Tuning an antibody Fv against a bacterial DUF2789 protein

The starting design is an antibody Fv that sits against a largely helical part of its target, a bacterial DUF2789 domain-containing protein. The heavy chain (HC) does most of the touching, while the light chain (LC) meets a loop. All structures and binding effects here, however plausible, are predictions and have not been measured.

Target sequence: MEMTGHHTLNDLFAQLGLASEDAEIHEFLISHYLQRHEKLSAAPFWTEGQRQFLENAIEEDSDWCVAVDELDSLLRH

Starting design: VH: EVQLVESGAEVKKPGSSVKVSCKASGGAKSLLGLTWVRQAPGQGLEWVGGFIPMLGIRNYAQKFQGRVTITADESTSTAYMELTSLTSEDTAVYYCARPPSRLLNKYEPWGQGTLVTVSS VL: DIQLTQSPSSLSASVGDRVTITCQASQDIDDYLNWYQQKPGKAPNLLIYDADNLLTGVPSRFRGSGSGTDFTFTISSLQPEDIATYYCQQDHSSVRTFGQGTRLEIK

Backbone model:
């Protein structure tokens, strides 16, 4: 059950313009990796628009922050 | 605020199996990279293994490879750790933990621990 | 699996003392070394991640440093509530490991 005021990881992928079904998210997460000191938003695989969205979501402490935090954690597997 | 609640204490005989559950509640209920850590009485912490359900990735400490299985049910936000072929050396408190938020610098939630006692 | 060796295994110190605990890894783990506090009868509690990053709400008297194979945990001015066992833990490898622990007592 989704919590009021929080977006899911699927919602985040859709918002970023990425294929957002579970299988496609899985494929993305296993094929991309954040380097040790690399900020989530600074990774080379984002477009400029994606980067700006991620930066703003973090800075504004938005309803996206939970989903963005999940993405960060999963990309550092 | 995420809380991890584990199943109750168990008393088991040598050679049997135990399955401990860990349910996430409150806040965001995603299990992410949930891990299991045990502690024998008077001893240190010992990492057992972890599971990332979203990625299908399981990792086990070499010591437990072949005896431990970590599974999850995301629909109920519950993870399970099953340990087979129990001996008295497996008597311990078994904790589950969820990884810390490095982006948000939040605390790392831990379950309250499940005592598993293996005796004849 | 990566082995972590803590020194000392136990120590006693007085309130106000500076306390230092070290952790040595069997191979280079960059700065992926975490520090945990465990009070008697409680679950462990993460204090420091990636060698030197304090979690929000952790008192500033706690500090970590190091990289590679040698790491240090320091309490600048010991308080009575700091009685606990402290563990280092690495997550550089997909298989995490803990040090053997350091039991801290107040004189």
């Amino acid at each position: 059950m989704e919590m009021t005021g929080h977006h899911t990881l699927n919602d985040l992928f859709a918002q970023l313009g990425l294929a957002s079904e579970d299988a496609e998210i899985h494929e993305f997460l296993i094929s991309h990796y954040l380097q040790r000191h690399e900020k989530l938003s600074a990774a080379p695989f984002w477009t400029e628009g994606q980067r700006q969205f991620l930066e703003n979501a973090i800075e504004e402490d938005s309803d996206w922050c939970v989903a963005v935090d999940e993405l960060d954690s999963l990309l550092r597997h | 605020e995420v809380q991890l609640v584990e199943s109750g204490a168990e008393v088991k005989k040598p050679g049997s199996s135990v399955k401990v559950s860990c349910k996430a509640s409150g806040g965001a209920k995603s299990l992410l990279g949930l891990t299991w850590v045990r502690q024998a009485p008077g001893q240190g912490l010992e990492w057992v293994g972890g599971f990332i359900p979203m990625l299908g990735i399981r990792n086990y400490a070499q010591k437990f490879q072949g005896r431990v299985t970590i599974t999850a049910d995301e629909s109920t936000s519950t993870a399970y750790m099953e340990l087979t072929s129990l001996t008295s050396e497996d008597t311990a408190v078994y904790y589950c933990a969820r990884p810390p938020s490095r982006l948000l610098n939040k605390y790392e939630p831990w379950g309250q621990g499940t005592l598993v006692t293996v005796s004849s | 699996d990566i082995q972590l060796t803590q020194s000392p295994s136990s120590l006693s110190a007085s309130v106000g003392d500076r306390v230092t605990i070290t952790c040595q890894a069997s191979q280079d783990i960059d700065d992926y070394l975490n520090w945990y506090q465990q009070k008697p009868g409680k679950a462990p509690n993460l204090l420091i991640y990636d060698a030197d990053n304090l979690l929000t709400g952790v008192p500033s008297r706690f500090r970590g440093s190091g990289s590679g194979t040698d790491f240090t945990f320091t309490i600048s001015s010991l308080q009575p509530e700091d009685i606990a066992t402290y563990y280092c833990q690495q997550d550089h490898s997909s298989v995490r490991t803990f040090g053997q622990g350091t039991r801290l007592e107040i004189k």

Residues are numbered sequentially along each chain, without an antibody numbering scheme, and binder residues carry an HC or LC label. In CDR-H1, HC Leu32 rests on target Glu70 and Leu74. In CDR-H2, HC Met54 and HC Leu55 cover a mostly hydrophobic patch of target Leu9, Leu29, Leu74 and His77. CDR-H3 lies along the acidic helix bearing target Asp69, and LC Tyr32 leans on target Arg36. Each variant is built on the best design so far, the incumbent, and judged against it.

The first replacement is HC Ser101Thr in CDR-H3, where the serine donates a hydrogen bond to target Asp69. The calculation is indifferent, and serine stays. Threonine keeps the bond and adds some packing against Asp69, while the HC Leu103 backbone bonds to that aspartate and HC Leu104 reaches target Val66. Either small hydroxyl side chain seems to serve, and the added contacts bring no evident benefit.

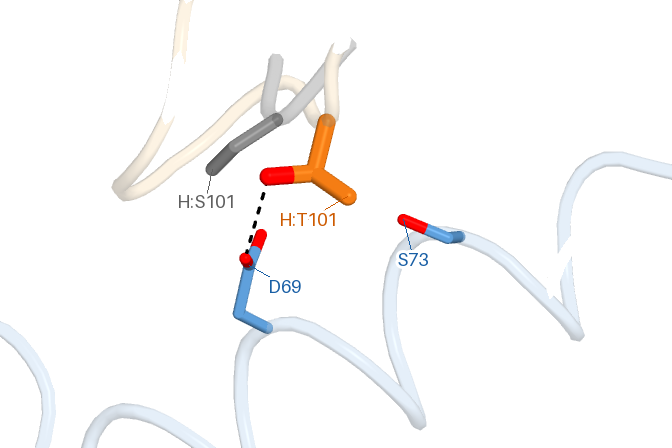
HC Ser101Thr beside target Asp69 and Ser73, with the old side chain in gray, the new one in orange and target residues in blue. In every panel, a dashed line is a polar contact in that particular model; a bond that most other predictions lack is treated as absent in the text.

LC Asn53Thr changes a CDR-L2 residue with no consistent hold on the target. It comes out level with the incumbent and is set aside. Threonine makes no lasting contact either, which probably explains the tie, although HC Leu55 slips off target Leu74.

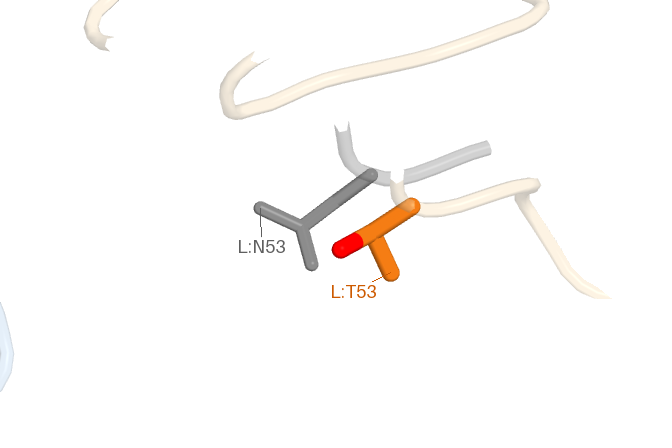
LC Asn53Thr, with no target residue near enough to draw.

HC Lys29Ser removes a long, positive CDR-H1 side chain that does not reliably reach the target. The result is another tie, so the starting design remains the incumbent. The serine just grazes target Glu70, and HC Met54 loses touch with target Leu74. The lysine's charge appears to contribute little.

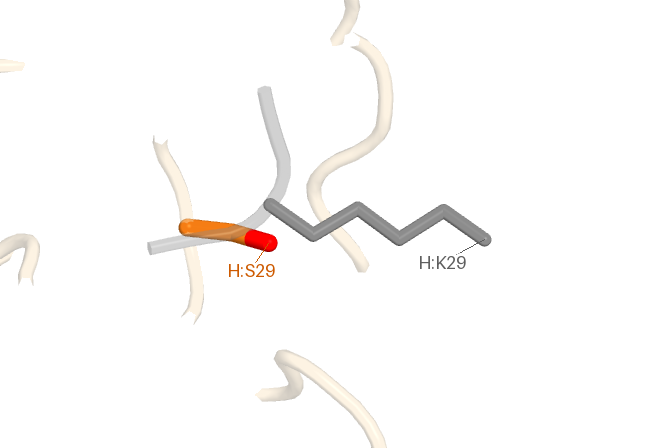
HC Lys29Ser, with no target residue within drawing range.

The next variant combines HC Lys29Ser and LC Asn53Thr with HC Arg102Glu and HC Asn105Tyr in CDR-H3. Of the old residues, only the arginine meets the target, brushing Asp69 and Asp72. The combination is favored by the calculation, and all four replacements enter the new incumbent.

HC Glu102 now lies against target Asp72 despite their shared negative charge, and HC Tyr105 grazes target Asp69. The backbones of HC Leu103 and HC Leu104 hydrogen-bond to Asp69, and HC Leu104 picks up target Val66. A carboxylate is a good partner for backbone NH groups, so a better-seated CDR-H3 is a plausible explanation, though some of these contacts also appeared with HC Ser101Thr to no effect. The two replacements already tried were neutral alone, but no single member of the group can be given the credit.

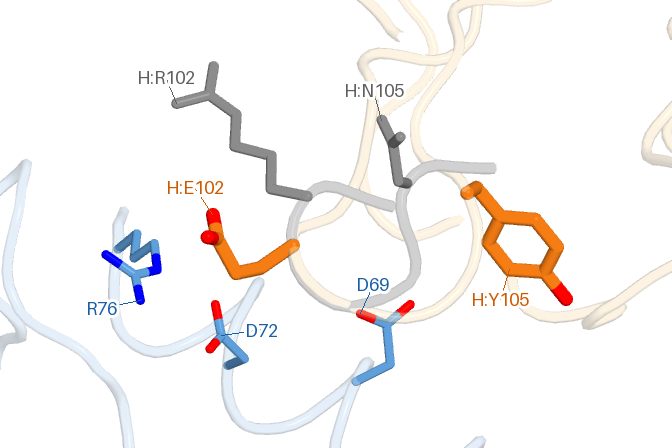
HC Arg102Glu and HC Asn105Tyr with target Asp69, Asp72 and Arg76.

HC Leu34Ile swaps isomers at a CDR-H1 position that stays clear of the target. The calculation sees little difference, and leucine is retained. Isoleucine also stays off the interface, and its similar size and hydrophobicity presumably let it fill the same role.

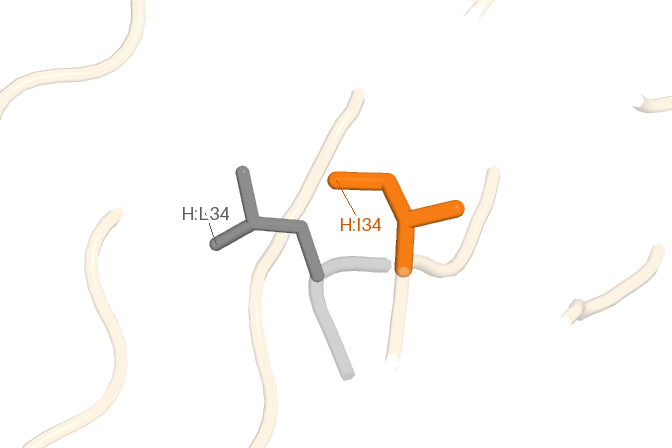
HC Leu34Ile, with no target residue close enough to show.

Next door, HC Gly33Ala adds a methyl group to a residue that has no regular target contact. This variant is neither favored nor disfavored, and the incumbent stands. The alanine forms no contact of its own, so the methyl seems merely tolerated in this setting.

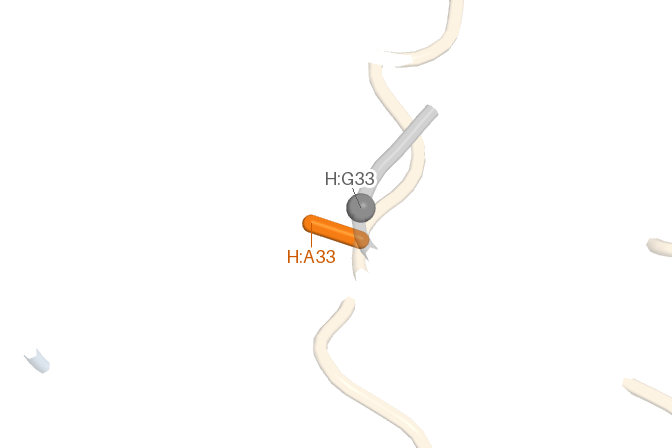
HC Gly33Ala, with no target residue in drawing range.

HC Leu103Ser alters a CDR-H3 leucine that nestles against target Ile58, Val68 and Asp69 while its backbone bonds to Asp69. It is strongly disfavored by the calculation and is dropped. No reliable bound arrangement emerges, so there are no new contacts to describe. The likely cause is that a small, polar serine cannot cover the hydrophobic surface of Ile58 and Val68, which suggests that the leucine is an anchor.

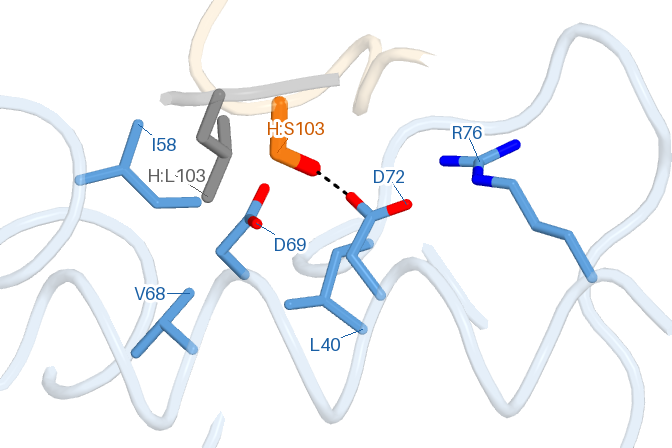
HC Leu103Ser among target Leu40, Ile58, Val68, Asp69, Asp72 and Arg76.

HC Leu104Tyr enlarges the neighboring leucine, which touches target Cys65, Val66 and Asp69 and also bonds to Asp69 through its backbone. The calculation disfavors it, so leucine stays. Tyrosine preserves all those contacts, the HC Tyr105 backbone gains a bond to Asp69, and HC Glu102 leaves target Asp72. The ring may nudge the loop out of its best position, but the contacts do not clearly account for the loss.

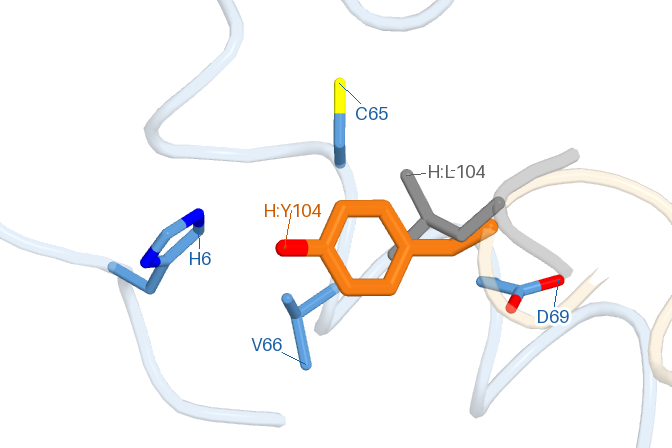
HC Leu104Tyr near target His6, Cys65, Val66 and Asp69.

Four replacements then arrive together: HC Leu32Trp, HC Glu102His, LC Tyr32Gln and LC Asp50Glu. In the incumbent, HC Leu32 sits on target Leu74, HC Glu102 on target Asp72 and LC Tyr32 on target Arg36, while LC Asp50 forms a salt bridge with Arg36 and touches target His37. The set is disfavored by the calculation, and none of it is kept.

The tryptophan trades Leu74 for target Glu70 and Ser73, and the histidine touches target Asp72 and Arg76. LC Gln32 and LC Glu50 both hold on to Arg36, but the glutamate lacks the His37 contact. LC Asp31 switches from a hydrogen bond with His37 to a salt bridge with Arg36, and LC Asp91 loses its own bridge to that arginine. Lost hydrophobic packing or the rearranged LC network could be responsible, and this variant cannot separate them.

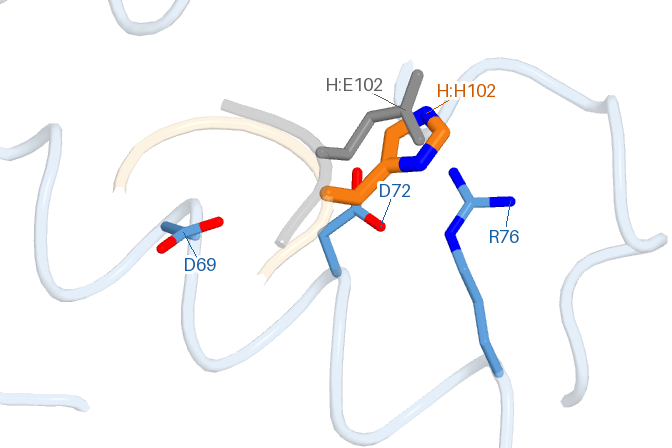
HC Glu102His with target Asp69, Asp72 and Arg76.

HC Leu32Pro changes only the CDR-H1 leucine that rests on target Leu74. It is disfavored, and the incumbent holds. Proline scarcely reaches target Glu70, and the binder shifts its pose. HC Ala28 now touches target Thr8 and Ala67 and makes a backbone-to-backbone hydrogen bond with target Leu9, while HC Glu102 parts from target Asp72. These gains apparently fail to make up for losing Leu74, and proline's rigid backbone may add to the cost.

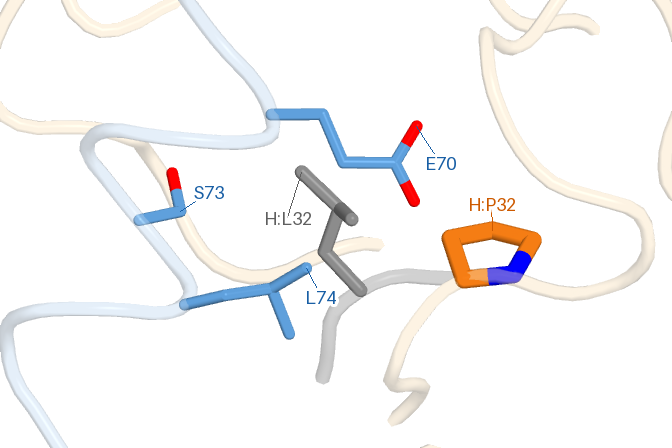
HC Leu32Pro beside target Glu70, Ser73 and Leu74.

HC Ser30Ala takes the hydroxyl off a CDR-H1 residue that has no persistent target contact. The calculation favors this variant, and it becomes the incumbent. Alanine does not engage the target either, so contacts offer no explanation. An effect on the loop's preferred shape is one possibility.

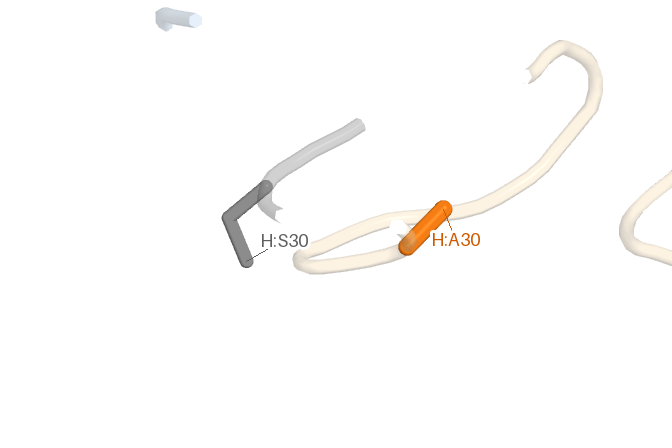
HC Ser30Ala, with the old binder laid onto the new pose and no target residue near enough to draw.

HC Gly33Ala is now tried on this incumbent, where the glycine still stands apart from the target. This time it is favored by the calculation and carried forward. The alanine remains off the interface, and the only contact change is that HC Leu32 lets go of target Ser73. Alanine restricts the backbone more than glycine does, which might help settle CDR-H1. Since the same replacement was neutral before HC Ser30Ala, any such benefit seems to depend on the surrounding loop.

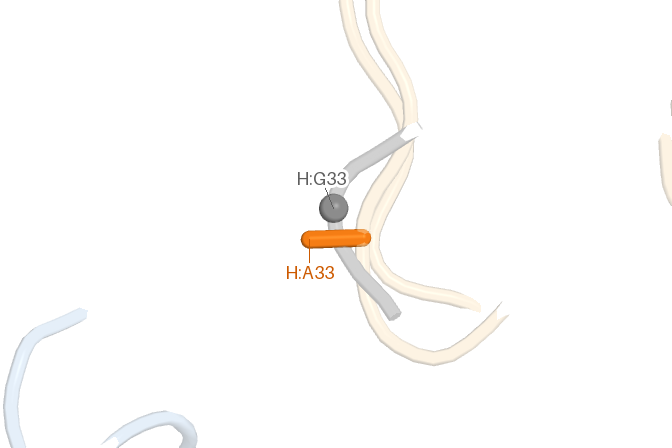
HC Gly33Ala in the loop carrying HC Ala30, with no target residue close enough to show.

HC Leu55Val shortens the CDR-H2 leucine that spans target Leu29, Leu74 and His77. The calculation disfavors it by a wide margin, and leucine stays. Valine keeps target Leu29 and finds target Ile30, but gives up Leu74 and His77. Elsewhere, HC Leu32 gains target Ser73, HC Met54 gains target Leu29 and HC Leu104 gains target Cys65. Hydrophobicity alone is apparently insufficient here, and the side chain probably needs leucine's reach to bridge the patch.

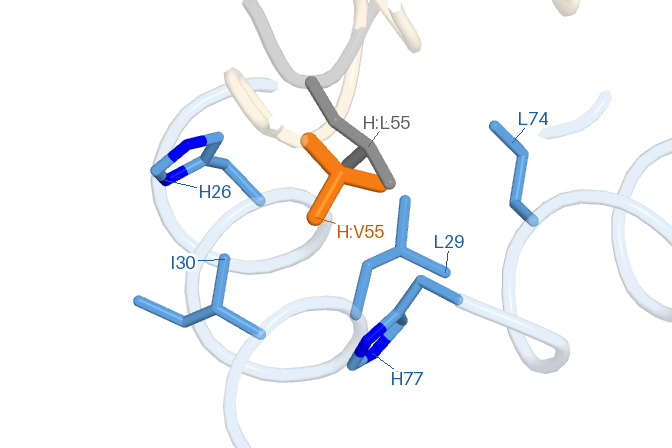
HC Leu55Val among target His26, Leu29, Ile30, Leu74 and His77.

HC Leu32Tyr puts an aromatic ring in place of the leucine, which in this incumbent contacts target Glu70 and Leu74. The variant is heavily disfavored and goes no further. Tyrosine loses both partners and lies against target Ser73 instead. HC Glu102 gains a backbone hydrogen bond to Ser73, along with packing and a salt bridge to target Arg76. Those polar gains seem a poor exchange for the leucine's fit against Leu74.

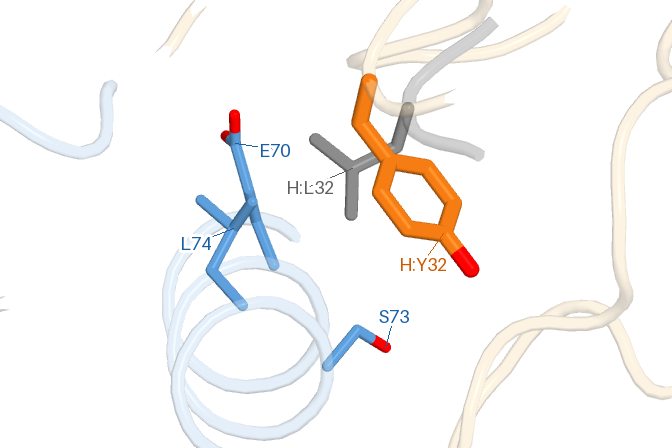
HC Leu32Tyr with target Glu70, Ser73 and Leu74.

HC Leu32Phe offers a ring without the hydroxyl at the same site, again replacing the leucine on target Glu70 and Leu74. It too is strongly disfavored by the calculation. Phenylalanine likewise ends up on target Ser73, HC Glu102 again meets target Arg76 in a salt bridge, and HC Ile57 loses target His77. The ring's shape is therefore a likelier problem than tyrosine's hydroxyl. Every replacement tried at this position loses Leu74, suggesting a spot that suits a branched aliphatic side chain.

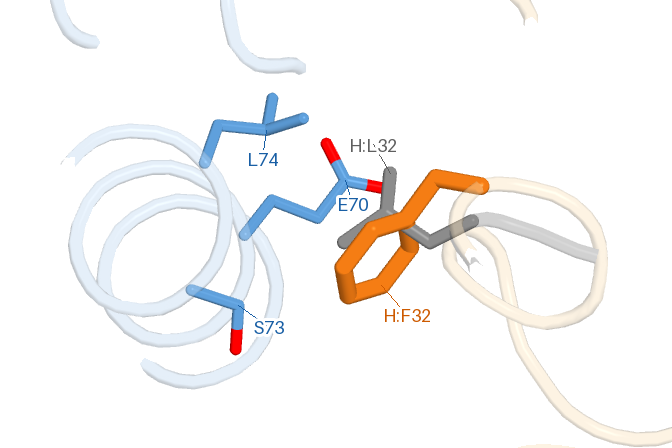
HC Leu32Phe next to target Glu70, Ser73 and Leu74.

The best design overall carries HC Lys29Ser, HC Ser30Ala, HC Gly33Ala, HC Arg102Glu, HC Asn105Tyr and LC Asn53Thr. The calculation strongly favors it over the start, although confidence in its predicted interface is only moderate.

Final design: VH: EVQLVESGAEVKKPGSSVKVSCKASGGASALLALTWVRQAPGQGLEWVGGFIPMLGIRNYAQKFQGRVTITADESTSTAYMELTSLTSEDTAVYYCARPPSELLYKYEPWGQGTLVTVSS VL: DIQLTQSPSSLSASVGDRVTITCQASQDIDDYLNWYQQKPGKAPNLLIYDADTLLTGVPSRFRGSGSGTDFTFTISSLQPEDIATYYCQQDHSSVRTFGQGTRLEIK

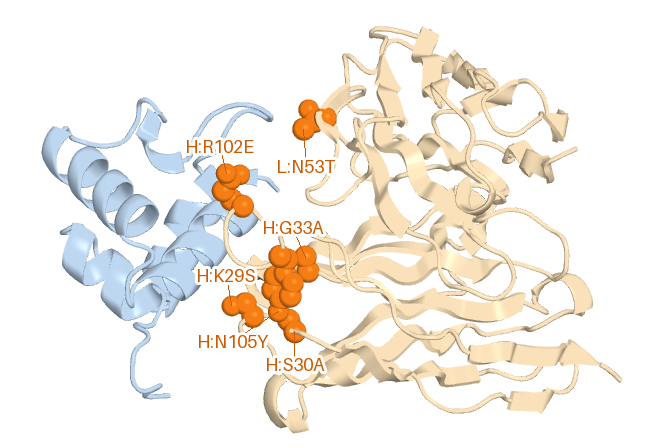
The whole final complex, with the target in pale blue, the binder in pale orange and side chains that differ from the start as orange spheres.

Against this target, the predictions favor leucines at the main hydrophobic contacts: HC Leu103 on target Ile58 and Val68, HC Leu104 on target Val66, HC Leu32 on target Leu74, and HC Leu55 across target Leu29, Leu74 and His77, with HC Met54 alongside. Target Asp69 is met by the CDR-H3 backbone and a small hydroxyl side chain at HC 101, and HC Ser29 hydrogen-bonds to target Glu70. On the light chain, the modelled complex sets LC Asp31, LC Tyr32, LC Asp50 and LC Asp91 around target Arg36 and His37, though none was varied alone.

The predictions also favor alanines together at HC 30 and HC 33, just off the interface. They argue against aromatic rings or proline at HC 32, tyrosine at HC 104, the shorter valine at HC 55 and a small polar residue at HC 103, and none of the new hydrogen bonds or salt bridges seen here makes up for disturbing one of those leucines.